Side-chain changes in a minibinder against a DUF4404 family protein

The target was a DUF4404 family protein from Rhodocytophaga. Its site was a mostly helical surface on which charged and polar side chains lay among exposed hydrophobic ones.

Target sequence: MATELITQLKNIRDKINNLPVDDEKAKELESLIGKSIEIISKLKNPHHDFFDSRRQTALHDLEDNLNKHVKGYWEADTKIVKISEFSRARNDVNFVLNRILSTFKR

Starting minibinder, 83 residues: SIEEILKQIKEVFDKLTPEQQKEMSKLFAKRMAETKKMISRQIRLQIKENGKLSDEVIKEIRDFLIFYLQNMLKFLYIVLADN

Structure prediction before any mutation:
């Protein structure tokens, strides 16, 4: 139900924020972003007037993150660029997840 | 605070070689432009939804900036350690 999905999304956010930069964790980051997209697609909040708009924005931003920064990580020629892309992807996901999770405040 | 983080970023940046400084300036300019676009989109959405920026949204944007700047600082330390 919604409470379980919210808990899963919070756990994913926390896990993403603690990922170190390396190739194994970049695969994990990609997987966790994909899982976040799946969860957010199922979320509903009839008590928040702007939830549907925020969900659509979150889905767009997460897809964009995969296509730009996660992809940029794998395509990067240098360690410097890889670290930059990973850090950006992680930061952006944290922001997006916080924005959608804020619609479920207690 | 944002001001303190920016001061620390400048201090570490000044310790880099001129070549590293040039490379980092290009990268940070790109990342700042991306950040500005994302923040601008969120501001437009909030104004469309509520007619104004709420204190909650302002705090979220500030927290994102702080998080981003802290990661830039961490990144600079990684680059400096390669010297």
């Amino acid at each position: 139900m919604a409470t379980e999905l919210i808990t899963q999304l919070k756990n994913i956010r926390d896990k993403i924020n603690n990922l170190p930069v390396d190739d194994e964790k970049a695969k994990e980051l990609e997987s966790l972003i994909g899982k976040s997209i799946e969860i957010i697609s199922k979320l509903k909040n009839p008590h928040h007037d702007f939830f549907d708009s925020r969900r659509q924005t979150a889905l767009h931003d997460l897809e964009d993150n995969l296509n730009k920064h996660v992809k940029g990580y794998w395509e990067a020629d240098t360690k410097i660029v890889k670290i930059s892309e990973f850090s950006r992807a992680r930061n952006d996901v944290n922001f997006v997840l916080n924005r959608i999770l804020s619609t479920f405040k207690r | 605070s944002i001001e303190e983080i920016l001061k620390q970023i400048k201090e570490v940046f000044d310790k880099l070689t001129p070549e590293q400084q040039k490379e980092m300036s290009k990268l940070f300019a790109k990342r700042m432009a991306e950040t500005k676009k994302m923040i601008s989109r969120q501001i437009r959405l909030q104004i469309k939804e509520n007619g104004k920026l709420s204190d909650e949204v302002i705090k979220e944007i500030r927290d994102f900036l702080i998080f981003y700047l802290q990661n830039m600082l961490k990144f600079l330390y990684i680059v400096l350690a390669d010297n």

Nothing was measured in the laboratory; all structures and effects were computed predictions. Each variant was compared with its parent sequence, the best design up to that point. All changes were in the binder, and target residues are identified as such.

1. For Arg31Val, predicted binding weakened relative to the parent sequence. Arg31, in binder helix 2, had formed a salt bridge with target Glu85 and hydrogen bonds with target Ser84 and Arg88. Valine's short, nonpolar side chain probably could not replace it, but the variant could not be placed reliably on the target, so its contacts were unknown.

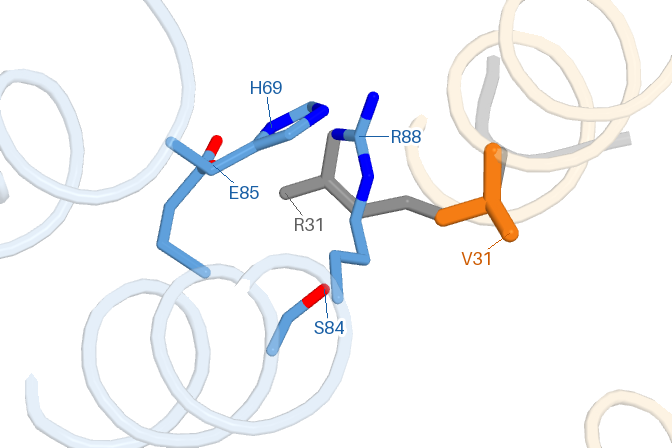
Arg31Val, with the old side chain in gray, the new one in orange and target His69, Ser84, Glu85 and Arg88 in blue. The close-ups each come from a single predicted structure, whose polar contacts are dashed; only those that persist from model to model count as bonds in the text.

2. Under Arg41Tyr, the modelled affinity hardly moved, and the parent was kept. In helix 2, Arg41 had rested against target His60 and paired with target Asp61, whereas tyrosine only grazed target Thr57. That salt bridge appeared dispensable in this background.

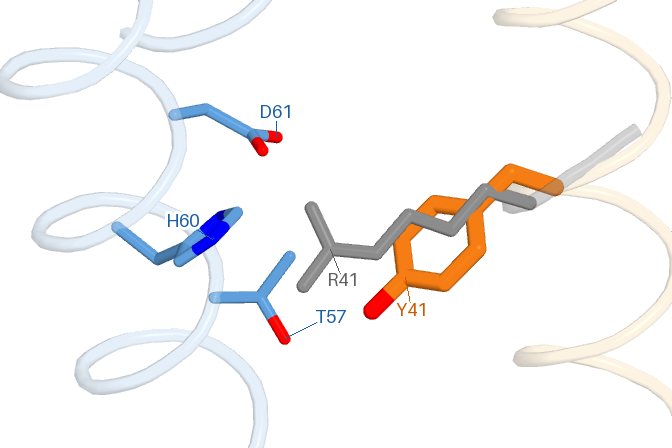
Arg41Tyr beside target Thr57, His60 and Asp61.

3. The Gln42Glu variant was expected to bind far more tightly and became the parent sequence. Gln42, in helix 2, had hydrogen-bonded to target Asp61 and Arg99. Glutamate kept the packing against target Phe95 and formed salt bridges with both target Arg54 and Arg99. A negative charge of nearly the same shape evidently suited the space between these arginines, even though binder Arg31 lost its hydrogen bonds and its pairing with target Glu85.

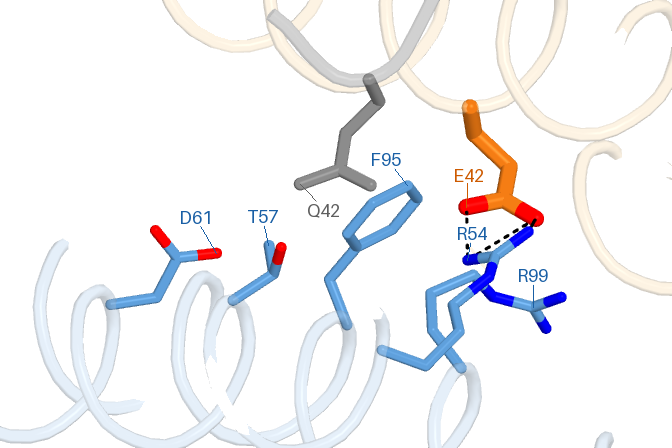
Gln42Glu among target Arg54, Asp61, Phe95 and Arg99.

4. For Arg41Lys + Glu42Thr, predicted binding weakened greatly. Lysine preserved the salt bridge to target Asp61, while threonine still touched target Phe95 and Arg99 but lost both of glutamate's salt bridges. Position 42 was the likelier cause, although neither change was tested alone.

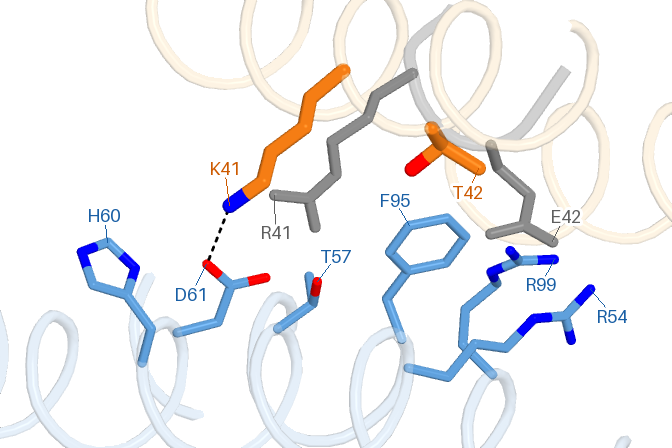
Arg41Lys + Glu42Thr near target Arg54, Asp61, Phe95 and Arg99.

5. Under Leu27Glu + Arg31Ile, the computed affinity rose, and both helix 2 changes were carried forward. Leu27 had only packed against target Ser84; glutamate added a hydrogen bond to it. Isoleucine gave up a salt bridge that Arg31 had made with target Asp92, but stayed against target Arg88 without bringing a second positive charge close. Either the hydrogen bond or the relief of repulsion may have helped.

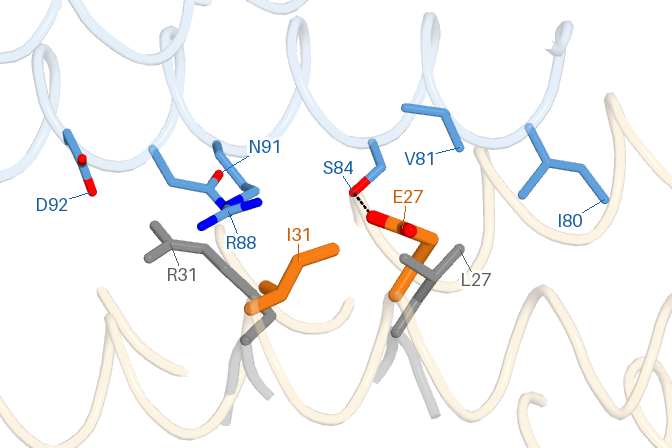
Leu27Glu + Arg31Ile with target Ser84, Arg88 and Asp92.

6. The Glu23Lys + Glu42Tyr variant was expected to bind less tightly than its parent. Lys23, in helix 2, stayed on target Ile80 but lost glutamate's hydrogen bond to target Thr78. Tyr42 packed against target Phe95 and Arg99 without forming salt bridges. Both losses plausibly contributed.

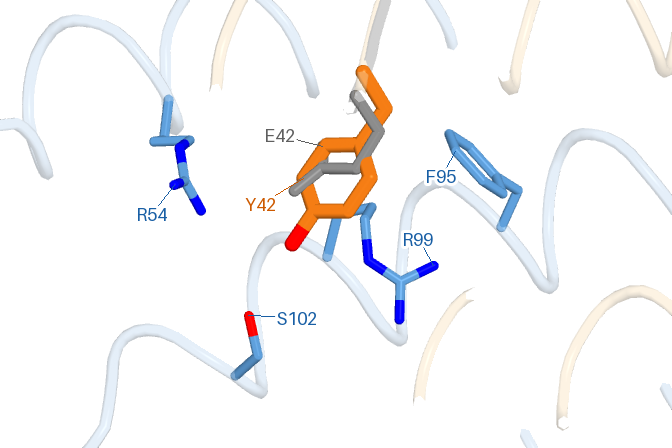
Glu42Tyr with target Arg54, Phe95 and Arg99.

7. For Glu56Asp, predicted binding was essentially unchanged, and the change was not retained. Glu56, in helix 3, had reached target Arg106, whereas the shorter aspartate made no lasting contact. This ion pair at the edge of the site seemed to add little.

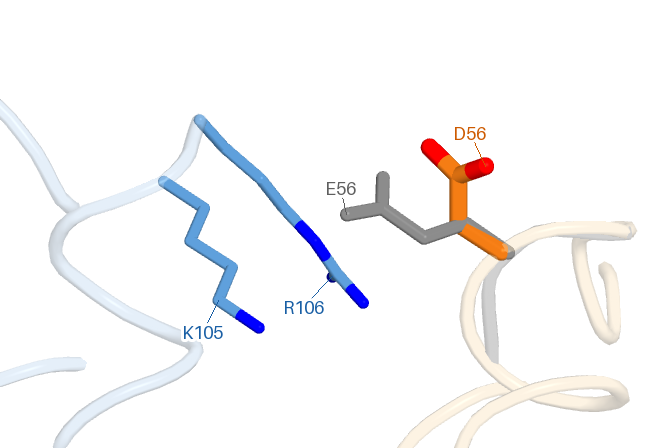
Glu56Asp near target Lys105 and Arg106.

8. Under Phe64Lys + Phe75Gln, the modelled affinity fell steeply. Both rings belonged to helix 3. Lys64 still met target Phe95 but no longer target Asn91. Gln75 kept target Ile83, left target Ile80 and Ser84, and hydrogen-bonded to target Ser87. Reduced hydrophobic packing was a plausible cause, although binder Glu42 also lost its bridge to target Arg54.

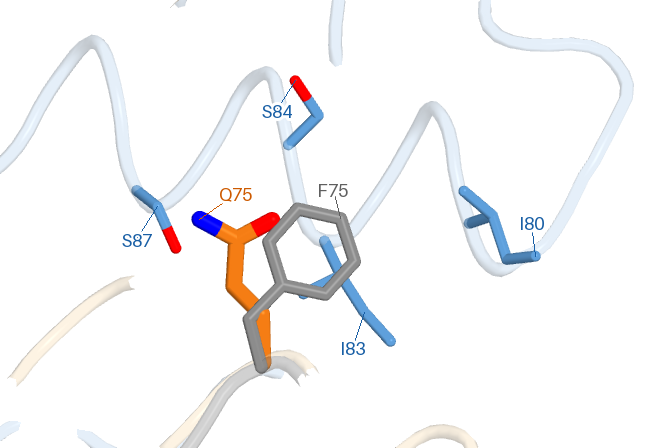
Phe75Gln with target Ile80, Ile83, Ser84 and Ser87.

9. The Arg41Glu + Glu60Gln variant was predicted to bind far less tightly. Glu41 made no stable contact and may have been repelled by arginine's former partner, target Asp61. Glu60, in helix 3, had bridged target Arg99 and Lys105 and hydrogen-bonded to target Ser102; glutamine only brushed the last two. Binder Glu42 again lost its pairing with target Arg54. Since variant 2 had tolerated losing the Arg41 bridge, the new negative charge or the neutralized position 60 seemed more likely to blame.

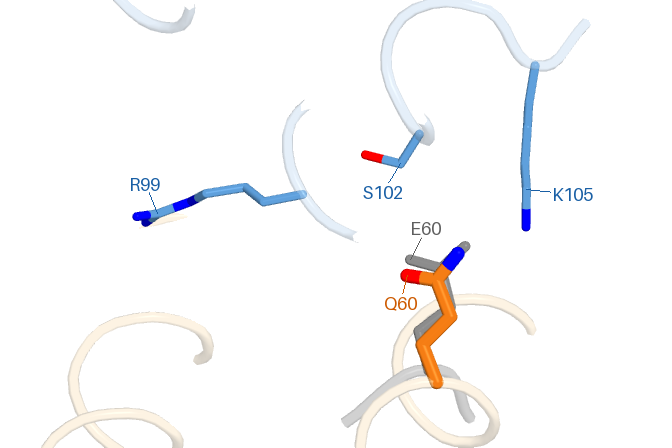
Glu60Gln beside target Arg99, Ser102 and Lys105.

10. For Glu56Lys + Phe75Gln, predicted binding stayed about level, and the parent stood. Position 56 exchanged its salt bridge with target Arg106 for a hydrogen bond to the backbone of target Ser102. Gln75 met target Ile83 and Ser87 as in variant 8. This pointed to Phe64Lys as the main liability in that variant, unless Lys56 was compensating here.

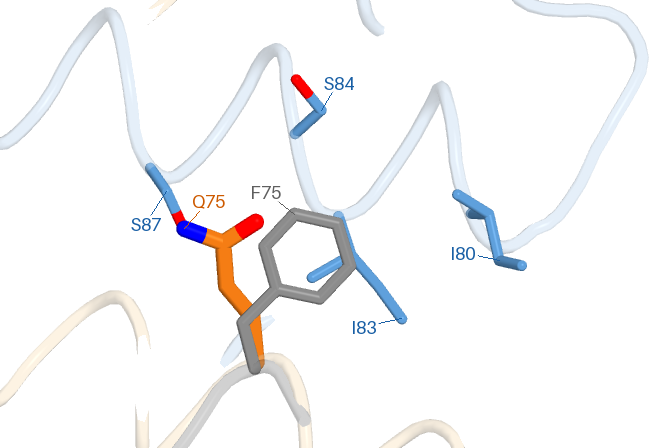
Phe75Gln near target Ile80, Ile83, Ser84 and Ser87.

11. Under Glu34Arg + Phe64His, the computed affinity barely shifted, and neither change was kept. Glu34, in helix 2, had bonded to target His69 and Arg88 while lying near the like-charged target Asp92; arginine paired with that aspartate instead. His64 stayed on target Phe95 and traded target Asn91 for a hydrogen bond to target Asn94. A flat ring may have replaced phenylalanine better than lysine had, though the two changes could have offset each other.

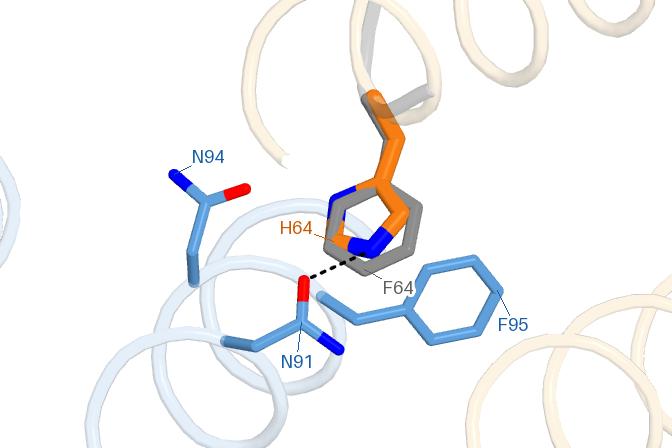
Phe64His with target Asn91, Asn94 and Phe95.

12. The Glu42Trp variant was expected to bind less tightly. Tryptophan lay against target Arg54, Phe95 and Arg99 but could pair with neither arginine. This single change suggested that bulk was no substitute for charge here.

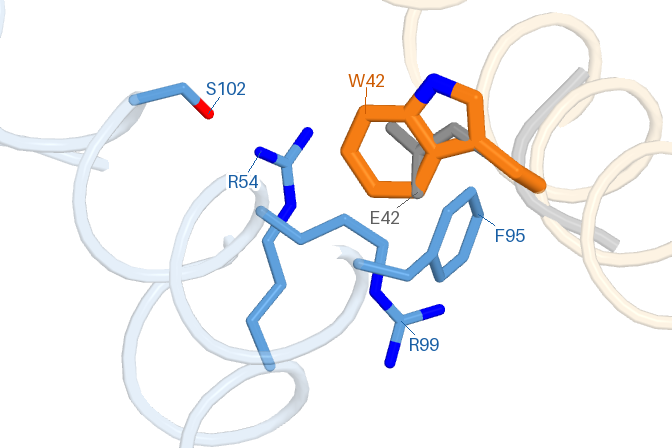
Glu42Trp among target Arg54, Phe95 and Arg99.

13. For Glu27Arg + Ile39Arg, predicted binding weakened sharply. In helix 2, Glu27 had hydrogen-bonded to target Ser84, and Ile39 had lightly touched target Phe95. The variant gave no trustworthy complex, so contacts could not explain the result. Repulsion from the target's arginines was one possibility.

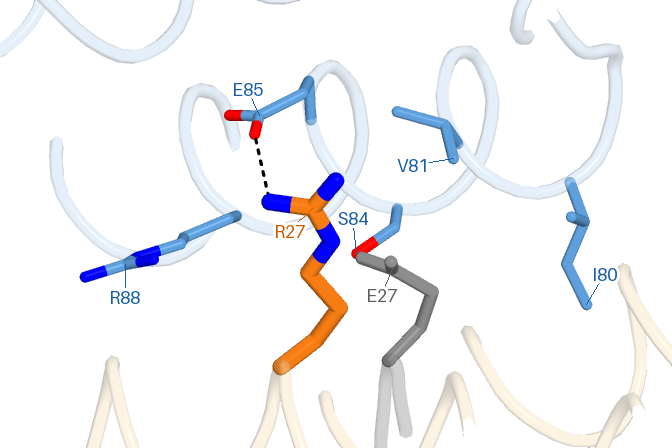
Glu27Arg with target Ser84, Glu85 and Arg88.

14. Under Gln20Leu + Glu42Gln, the modelled affinity declined. Position 20, in helix 2, only skimmed target Ile80 with either side chain. Gln42 kept its packing on target Phe95 and Arg99 but lacked the salt bridges, so undoing the change from variant 3 probably explained the decline.

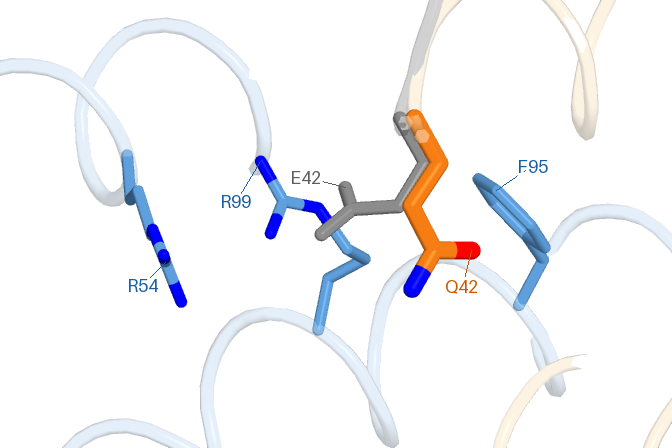
Glu42Gln beside target Arg54, Phe95 and Arg99.

15. The Glu34Ser + Phe67Ile variant was predicted to bind less tightly. Serine replaced the bonds to target His69 and Arg88 with a hydrogen bond to target Asp92. In helix 3, Phe67 had packed against target Asn17 and Asn94, while isoleucine scarcely reached the former. Either smaller side chain could have been responsible.

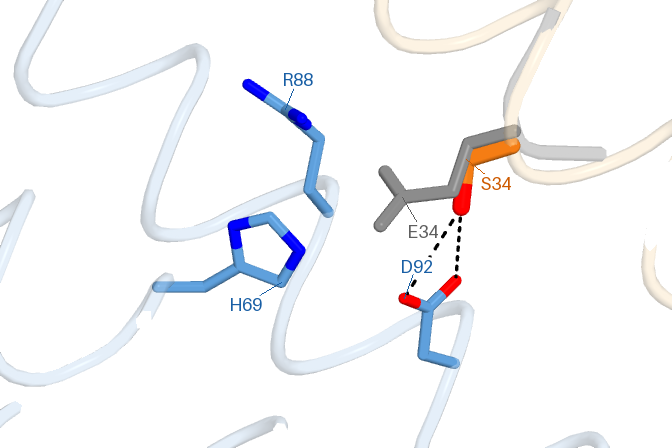
Glu34Ser with target His69, Arg88 and Asp92.

16. For Glu42Pro, predicted binding was much weaker. Proline remained against target Phe95 and Arg99 but lost both salt bridges. It also lacks the backbone amide hydrogen that a helix relies on, so strain in helix 2 may explain why it fared worse than tryptophan.

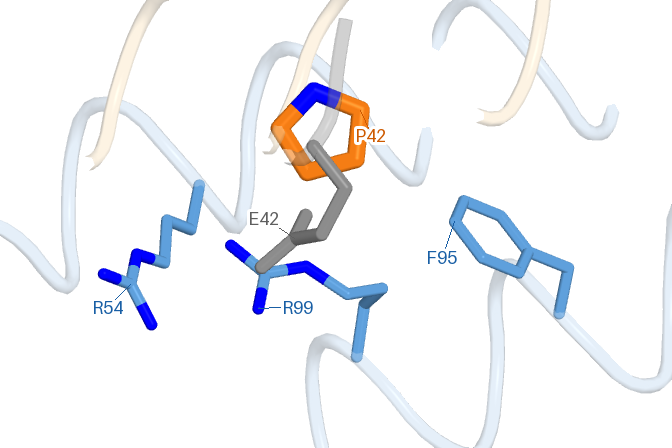
Glu42Pro near target Arg54, Phe95 and Arg99.

17. Under Tyr68Val + Phe75Met, the computed affinity rose, and both helix 3 changes were kept. Valine packed against target Asn91, which tyrosine had hardly touched. Methionine retained target Ile83 and Ser84 and exchanged target Ile80 for target Ser87. Elsewhere, binder Glu27 gained a salt bridge with target Arg88. Slimmer nonpolar side chains may have let the helices fit better, but their separate effects were unresolved.

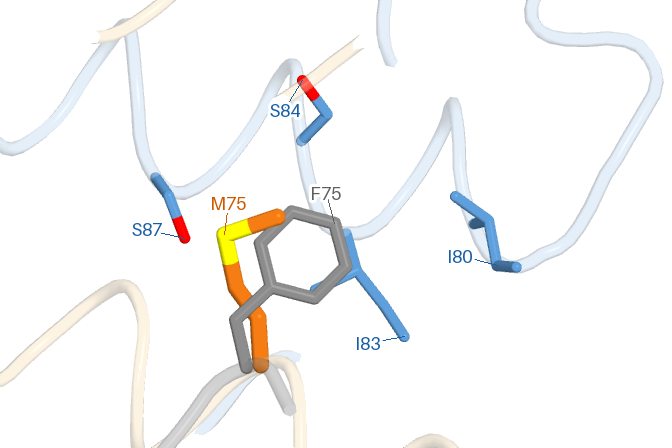
Phe75Met with target Ile80, Ile83, Ser84 and Ser87.

Variant 17 was the best design overall. It carried Leu27Glu + Arg31Ile + Gln42Glu + Tyr68Val + Phe75Met, had a confidently modelled interface and was predicted to bind far better than the starting design.

Final sequence: SIEEILKQIKEVFDKLTPEQQKEMSKEFAKIMAETKKMISREIRLQIKENGKLSDEVIKEIRDFLIFVLQNMLKMLYIVLADN

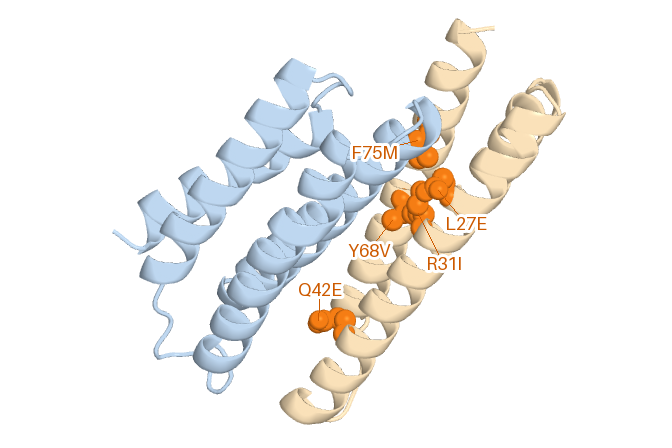
The final complex, with the target in pale blue, the binder in pale orange and side chains that differ from the start as orange spheres.

The predictions most clearly favored glutamate at binder position 42, resting on target Phe95 and bridging target Arg54 and Arg99. On the weaker evidence of paired changes, they also favored Glu60 beside target Arg99 and Lys105, Glu27 with nonpolar Ile31 around target Ser84 and Arg88, rings at positions 64 and 67, and nonpolar Val68 and Met75 along the target helix from Ile83 to Asn91. Position 56 was tolerant, and position 41 accepted tyrosine in the starting design. The predictions disfavored uncharged residues at 42, notably proline, as well as valine at 31 in the starting design and combinations that placed lysine at 64, glutamate at 41 or arginines at 27 and 39.